# Reading a minibinder interface, one variant at a time

The starting design is a 71-residue minibinder that lays two helices against its target, a DUF86 domain-containing protein from Bacillales. All structures and binding effects here come from model predictions, so experiments might tell a different story.

Target sequence: MYFVDREKIEQTLVYMETLQELLPTITDVSDLKSKLTLERVAYVLIESIIDVGNSMIDGFIMRDPGGYEDIIDILEDEKVVKEQDASALKEVIGLRKQLIQNYSEVGHKEIQQTLSRNVETLKQFPLDIRRYLVEELGPVSAFLPNQS

Starting design: GEERRRRQRAVVEWVTKMVRKIVVILRDAIRALARAGGEDRADAAARLRRLLRMYAGHLAQYAELLRHNFQ

Predicted starting complex, target first:
């Protein structure tokens, strides 16, 4: 891995996009299967945002985060994401606590509503990461030694 | 030629930018350790050690990038 593991980041972004395509098909969260599907999609989207965010912070020498929501503030400060998208990403990350700590009493309607409300930002996040990687590494990526 | 010089300038500018960021973060971490008292001192020291180890890896990669483009 050289500075940032672009291949692993891209695999994560593609999986996020796949899960986002599944979200509209979860129209009714009244049965256990639909509830578990929503929980897994929400959890993976949140963890993916955190994991990609930490990789960007470490690879591009951004300031050290104080917590999960601070990751988003750092990405906004570095112009990885736009100001309006930062608020939406924090709302989504805010669901993390109940998915981890209150897993037997998850508010599925709240989760579905939060994801639906912020769907455009969730779709934009992979594009923003890819844009930043091209813009920041593009000038020097052709000059890197051969390695994966 | 001109392409080689353009590459070298781009690599130098990029590495310089990264090193400046590292210096600021380490300076702030050192200052935080100096100000830390009581129970916070161990945490500040651990954070500084973690940052030093991580950035040593980054600096080694920057040295290789420079070697590759200035041989």
């Amino acid at each position: 891995m050289y500075f940032v593991d672009r291949e692993k980041i891209e695999q994560t972004l593609v999986y996020m996009e796949t899960l986002q395509e599944l979200l509209p098909t979860i129209t009714d969260v009244s049965d256990l299967k639909s509830k578990l599907t929503l929980e897994r999609v929400a959890y993976v989207l949140i963890e993916s945002i955190i994991d990609v965010g930490n990789s960007m912070i470490d690879g591009f020498i951004m300031r050290d985060p104080g917590g999960y929501e601070d990751i988003i503030d750092i990405l906004e400060d570095e112009k990885v994401v736009k100001e309006q998208d930062a608020s939406a990403l924090k709302e989504v990350i805010g669901l993390r606590k109940q998915l981890i700590q209150n897993y037997s009493e998850v508010g599925h309607k709240e989760i579905q509503q939060t994801l639906s409300r912020n769907v455009e930002t969730l779709k934009q996040f992979p594009l923003d990461i890819r844009r930043y990687l091209v813009e920041e590494l593009g000038p020097v990526s052709a000059f890197l030694p051969n390695q994966s | 030629g001109e392409e080689r010089r353009r590459r070298q300038r781009a690599v130098v500018e990029w590495v310089t930018k990264m090193v400046r960021k590292i210096v600021v973060i380490l300076r702030d971490a050192i200052r935080a350790l100096a100000r830390a008292g009581g129970e916070d001192r161990a945490d500040a020291a651990a954070r500084l050690r973690r940052l030093l180890r991580m950035y040593a890896g980054h600096l080694a990669q920057y040295a290789e990038l420079l070697r590759h483009n200035f041989q």

On binder helix 1, W14 rests against target F3, L137 and V140, while K21, I22 and I25 gather around target I61. Helix 2 pairs R47 and R50 with target D64 and brings Y62 against target F3. Substitutions always refer to the binder, and each variant is built on the running best, initially this design.

## The two ends of the interface

What does R50K, on helix 2, do? Prediction: binding is essentially unchanged. Arginine forms a salt bridge with target D64, whereas lysine keeps the charge but finds no lasting partner. That bridge appears dispensable here.

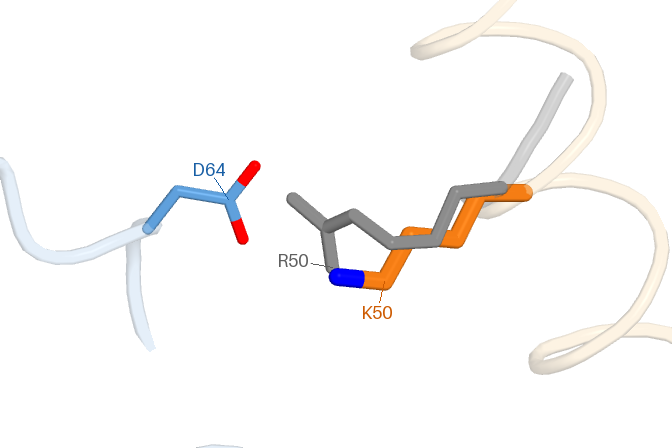
R50K beside target D64, with the old side chain gray, the new one orange and target residues blue. Only one of the repeated predictions is pictured each time, with dashes for its possible hydrogen bonds; only those that persist from model to model count as bonds in the text.

How does V11I fare on helix 1? Prediction: it ranks about the same. Both branched side chains lean on target F143, so the extra carbon reaches nothing new.

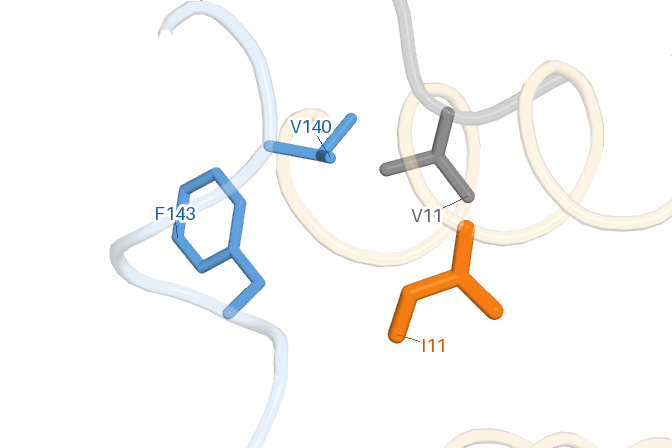
V11I with target V140 and F143.

What about K21I+I22V, further along that helix? Prediction: the pair ranks far worse, and no reliable bound arrangement emerges. Binder K21 had hydrogen-bonded to the target F60 backbone and paired with target E78, and both original residues touched target I61. Isoleucine cannot make those polar links, a plausible cause, although the smaller valine may contribute.

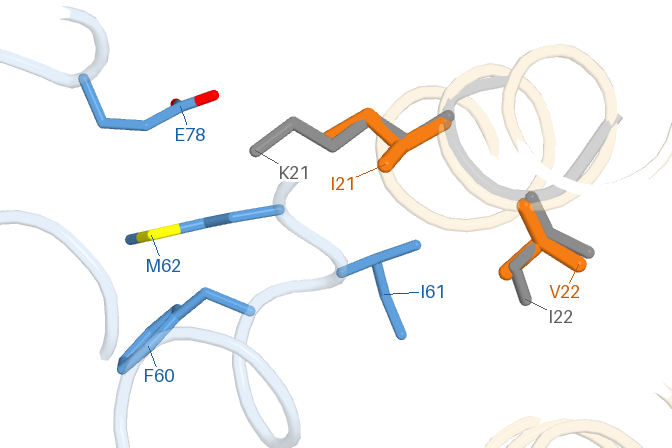
K21I+I22V laid onto the earlier design's pose, with target F60, I61, M62 and E78.

Does R7E+A10V, early in helix 1, matter? Prediction: the ranking holds steady. Position 7 stays against target F143 despite its reversed charge. Valine settles against target P139 and F143, which alanine only grazed, with no evident benefit.

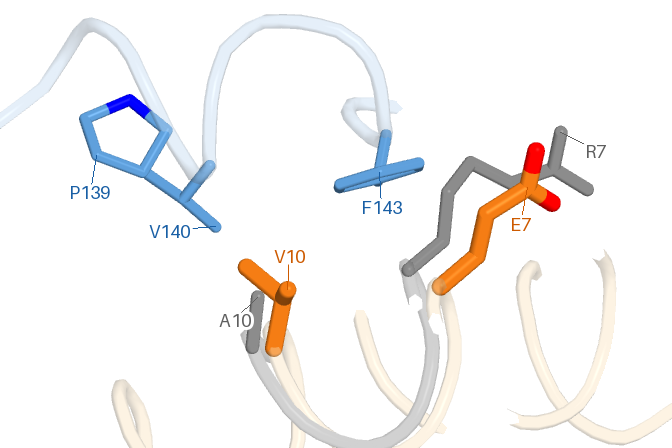
R7E+A10V near target P139, V140 and F143.

What happens with R47L on helix 2? Prediction: there is little effect on binding. The salt bridge to target D64 gives way to a glancing contact. Binder H58 gains a hydrogen bond to target D58, which may compensate.

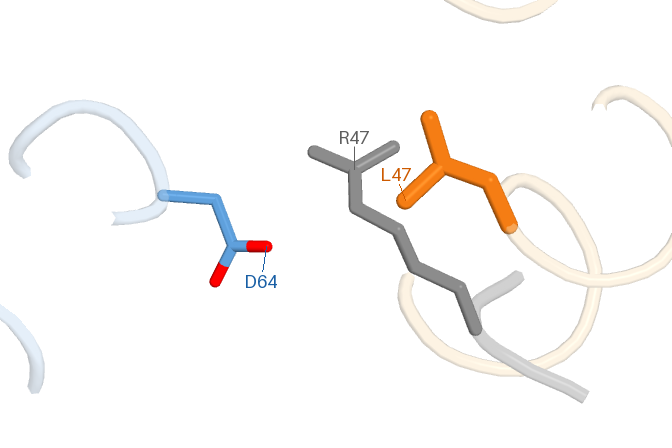
R47L beside target D64.

How does V11I+H68Y compare? Prediction: it ranks level with the running best. Binder I11 again meets target F143. Near the end of helix 2, tyrosine lies against target F143, L144 and P145, a patch histidine hardly reached, so added contact need not bring a gain.

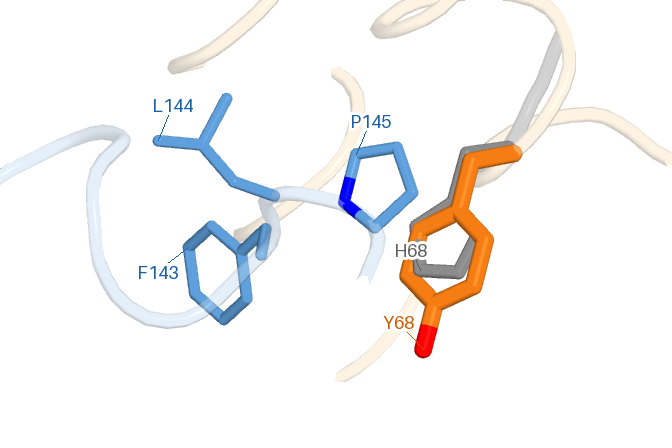
H68Y with target F143, L144 and P145.

And R47Y? Prediction: binding stays about the same. Tyrosine rests against target D64 in place of arginine's salt bridge. Together with the leucine variant, this suggests position 47 needs no positive charge in the starting design.

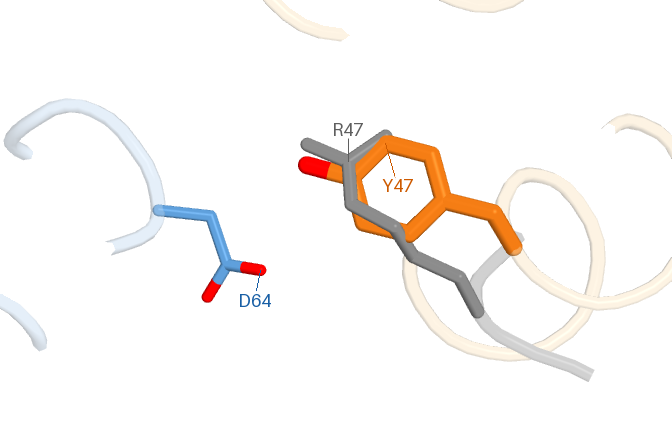
R47Y beside target D64.

## The target's aromatic N-terminus

What does Y62T do to helix 2's side of the interface? Prediction: it is expected to impair binding. Tyrosine lies against target F3, which the short threonine scarcely reaches. Binder W14 also loses target L137, and binder L65 loses target L144, suggesting that the ring supports a wider hydrophobic cluster.

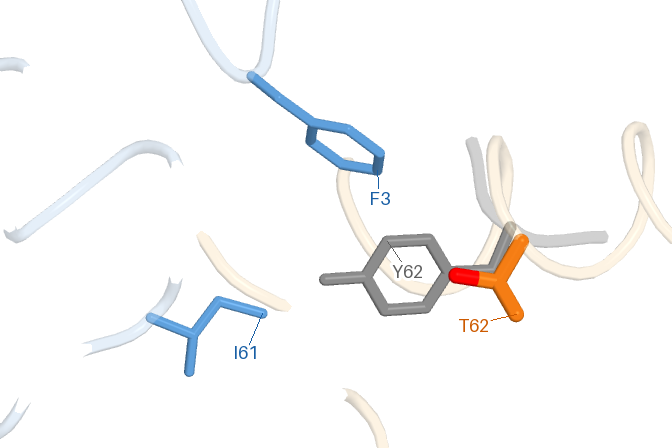
Y62T with target F3 and I61.

Where does nearby E64Q rank? Prediction: about level, so the starting design remains the running best. Glutamate only brushes target P145, while glutamine hydrogen-bonds to target Y2. Such a bond may do little more than replace one to water.

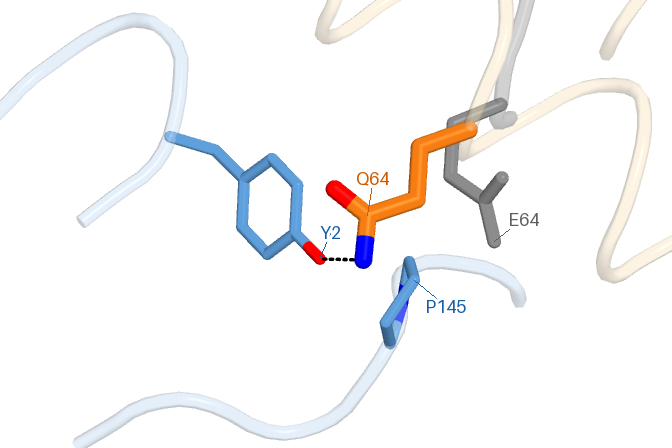
E64Q with target Y2 and P145.

## Around target D58 and I61

What comes of A10I+K21R on helix 1? Prediction: the pair ranks better, and both substitutions are carried forward. Isoleucine sits against target P139 and F143, where alanine made only faint contact. Arginine keeps lysine's links to the target's F60 backbone, I61 and E78, and binder M18 now reaches target I61. Fuller hydrophobic contact or arginine's broader hydrogen-bonding group could help, but neither substitution is tested alone.

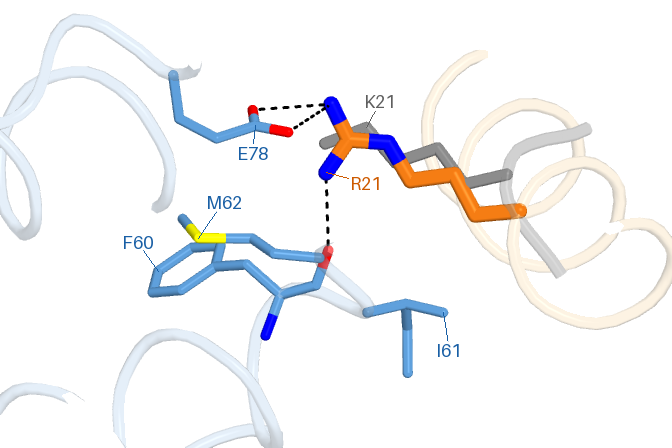
K21R with target F60, I61, M62 and E78.

How does M54L, midway along helix 2, fare? Prediction: it is expected to improve binding, and it joins the running best. Both side chains rest on target D58, but binder R50 now adds a salt bridge to that aspartate, and binder H58 gains contact with target F3 and G59. The shorter leucine may let the helix seat more closely.

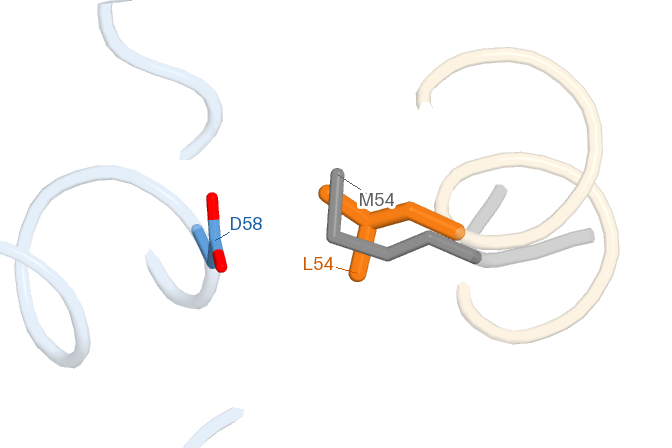
M54L beside target D58.

What about L54H at the same position? Prediction: it ranks far worse. Histidine hydrogen-bonds to target D58, where leucine simply rested, yet binder R50 loses its bridge there. Binder I25 also leaves target I61, and binder H58 leaves target F3. The rigid ring may fit poorly and displace its neighbours.

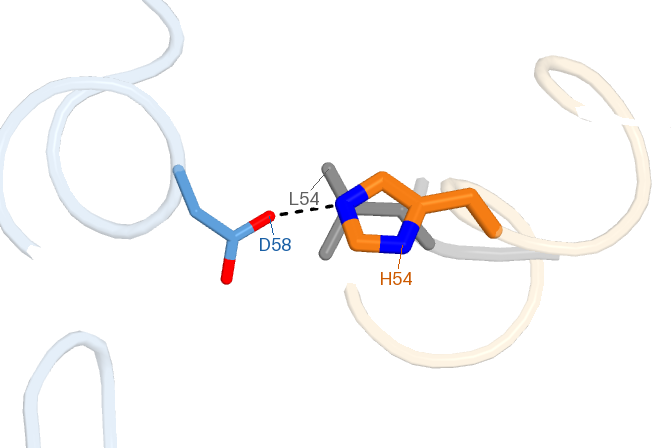
L54H beside target D58.

What follows from R50A+Y62F, both on helix 2? Prediction: the pair is expected to impair binding severely. Alanine gives up the salt bridges to target D58 and D64, while phenylalanine keeps target F3 and adds target I61. Removing a positive charge beside two aspartates is a plausible cause, since the tolerated R50K kept that charge. The missing tyrosine hydroxyl could also matter.

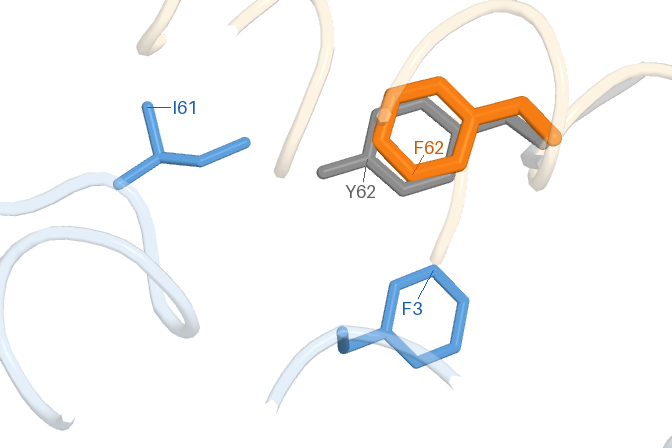
Y62F with target F3 and I61.

Does I25N, on helix 1, change things? Prediction: it ranks better and becomes the running best. Isoleucine's contact with target I61 is exchanged for a hydrogen bond to the target M62 backbone, and binder R47 gains one to the target P65 backbone. A small amide seems well suited to this loop's available backbone groups.

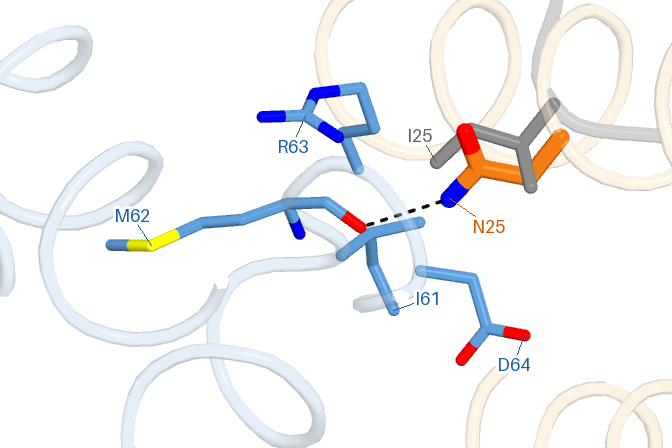
I25N with target I61, M62, R63 and D64.

How does N25D+H58N, spanning both helices, compare? Prediction: it ranks far worse, and the binder cannot be placed with confidence. Binder N25 had bonded to the target M62 backbone, while binder H58 had touched target F3, G59 and I61 and bonded to the target D58 backbone. Aspartate brings negative charge toward an acidic region and asparagine removes a well-connected ring, so either could be responsible.

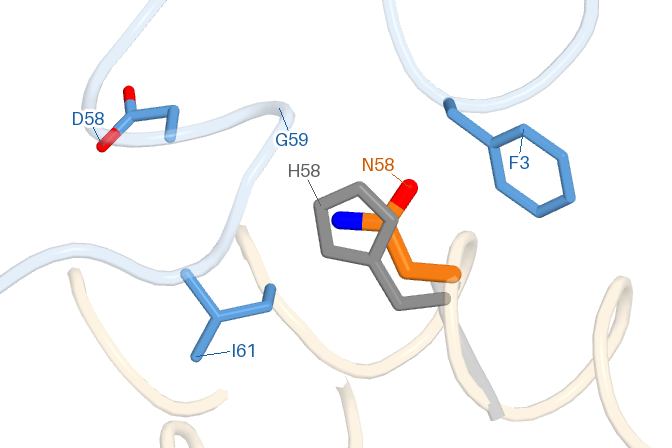
H58N laid onto the earlier design's pose, with target F3, D58, G59 and I61.

What is the effect of R21I+E64H? Prediction: a much worse ranking. Isoleucine keeps target I61 but loses the links to target E78 and the target F60 backbone. Histidine drops the contact that binder E64 now makes with target P145, and binder K17 loses its bridge to target E136. Both variants with isoleucine at 21 fare badly, which points to that position, though neither isolates it.

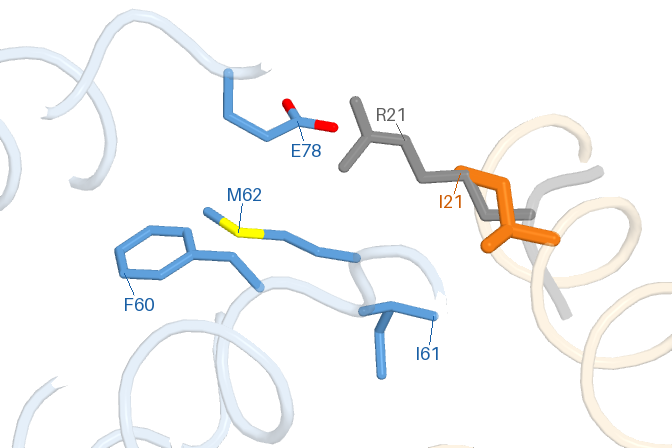
R21I with target F60, I61, M62 and E78.

Where does L54N land? Prediction: it ranks about the same, and leucine stays. Asparagine only skims target D58. Binder R50 loses its bridge to that residue and binder H58 loses target F3, so these contacts alone cannot explain the leucine and histidine results.

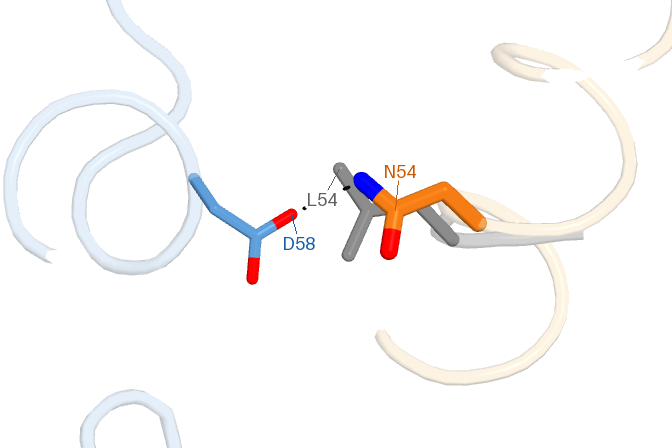
L54N beside target D58.

## The rim at target P145

What does E64S do on helix 2? Prediction: binding is largely unaffected, and glutamate is retained. Glutamate lies against target P145, while serine just brushes target Y2 and P145. As with glutamine, the result suggests a tolerant position.

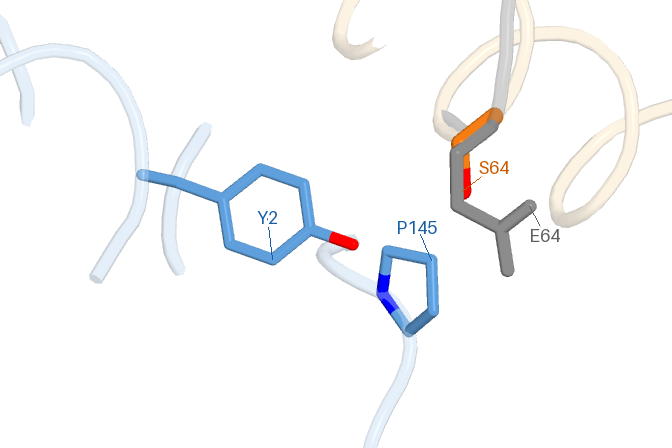
E64S with target Y2 and P145.

## The whole interface

The best design overall carries A10I+K21R+I25N+M54L. It ranks far better than the start, and its interface is predicted with confidence.

Final design: GEERRRRQRIVVEWVTKMVRRIVVNLRDAIRALARAGGEDRADAAARLRRLLRLYAGHLAQYAELLRHNFQ

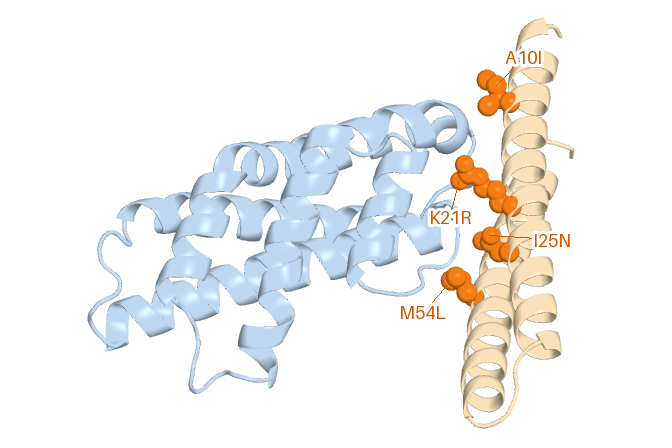
The final complex, with the target pale blue, the binder pale orange and side chains that differ from the start as orange spheres.

The predictions favor a binder that covers the target's hydrophobic patches and makes polar links beside them. On helix 1, that means a long, positive side chain at 21 for target E78 and the target F60 backbone, and a neutral amide at 25 for the target M62 backbone. Isoleucine at 10 is favored in combination with arginine at 21. Binder W14 makes broad hydrophobic contact, though it is never varied.

On helix 2, the predictions favor leucine at 54, with asparagine tolerated, and tyrosine at 62 against target F3. Paired variants also argue, less directly, for keeping a positive charge at 50 and histidine at 58. Binder positions 7, 11, 47 and 68 accept the substitutions tried, and 64 accepts glutamine or serine. The clearest things to avoid are histidine at 54 and threonine at 62, followed by the suspects from paired variants: isoleucine at 21, aspartate at 25, alanine at 50 and asparagine at 58.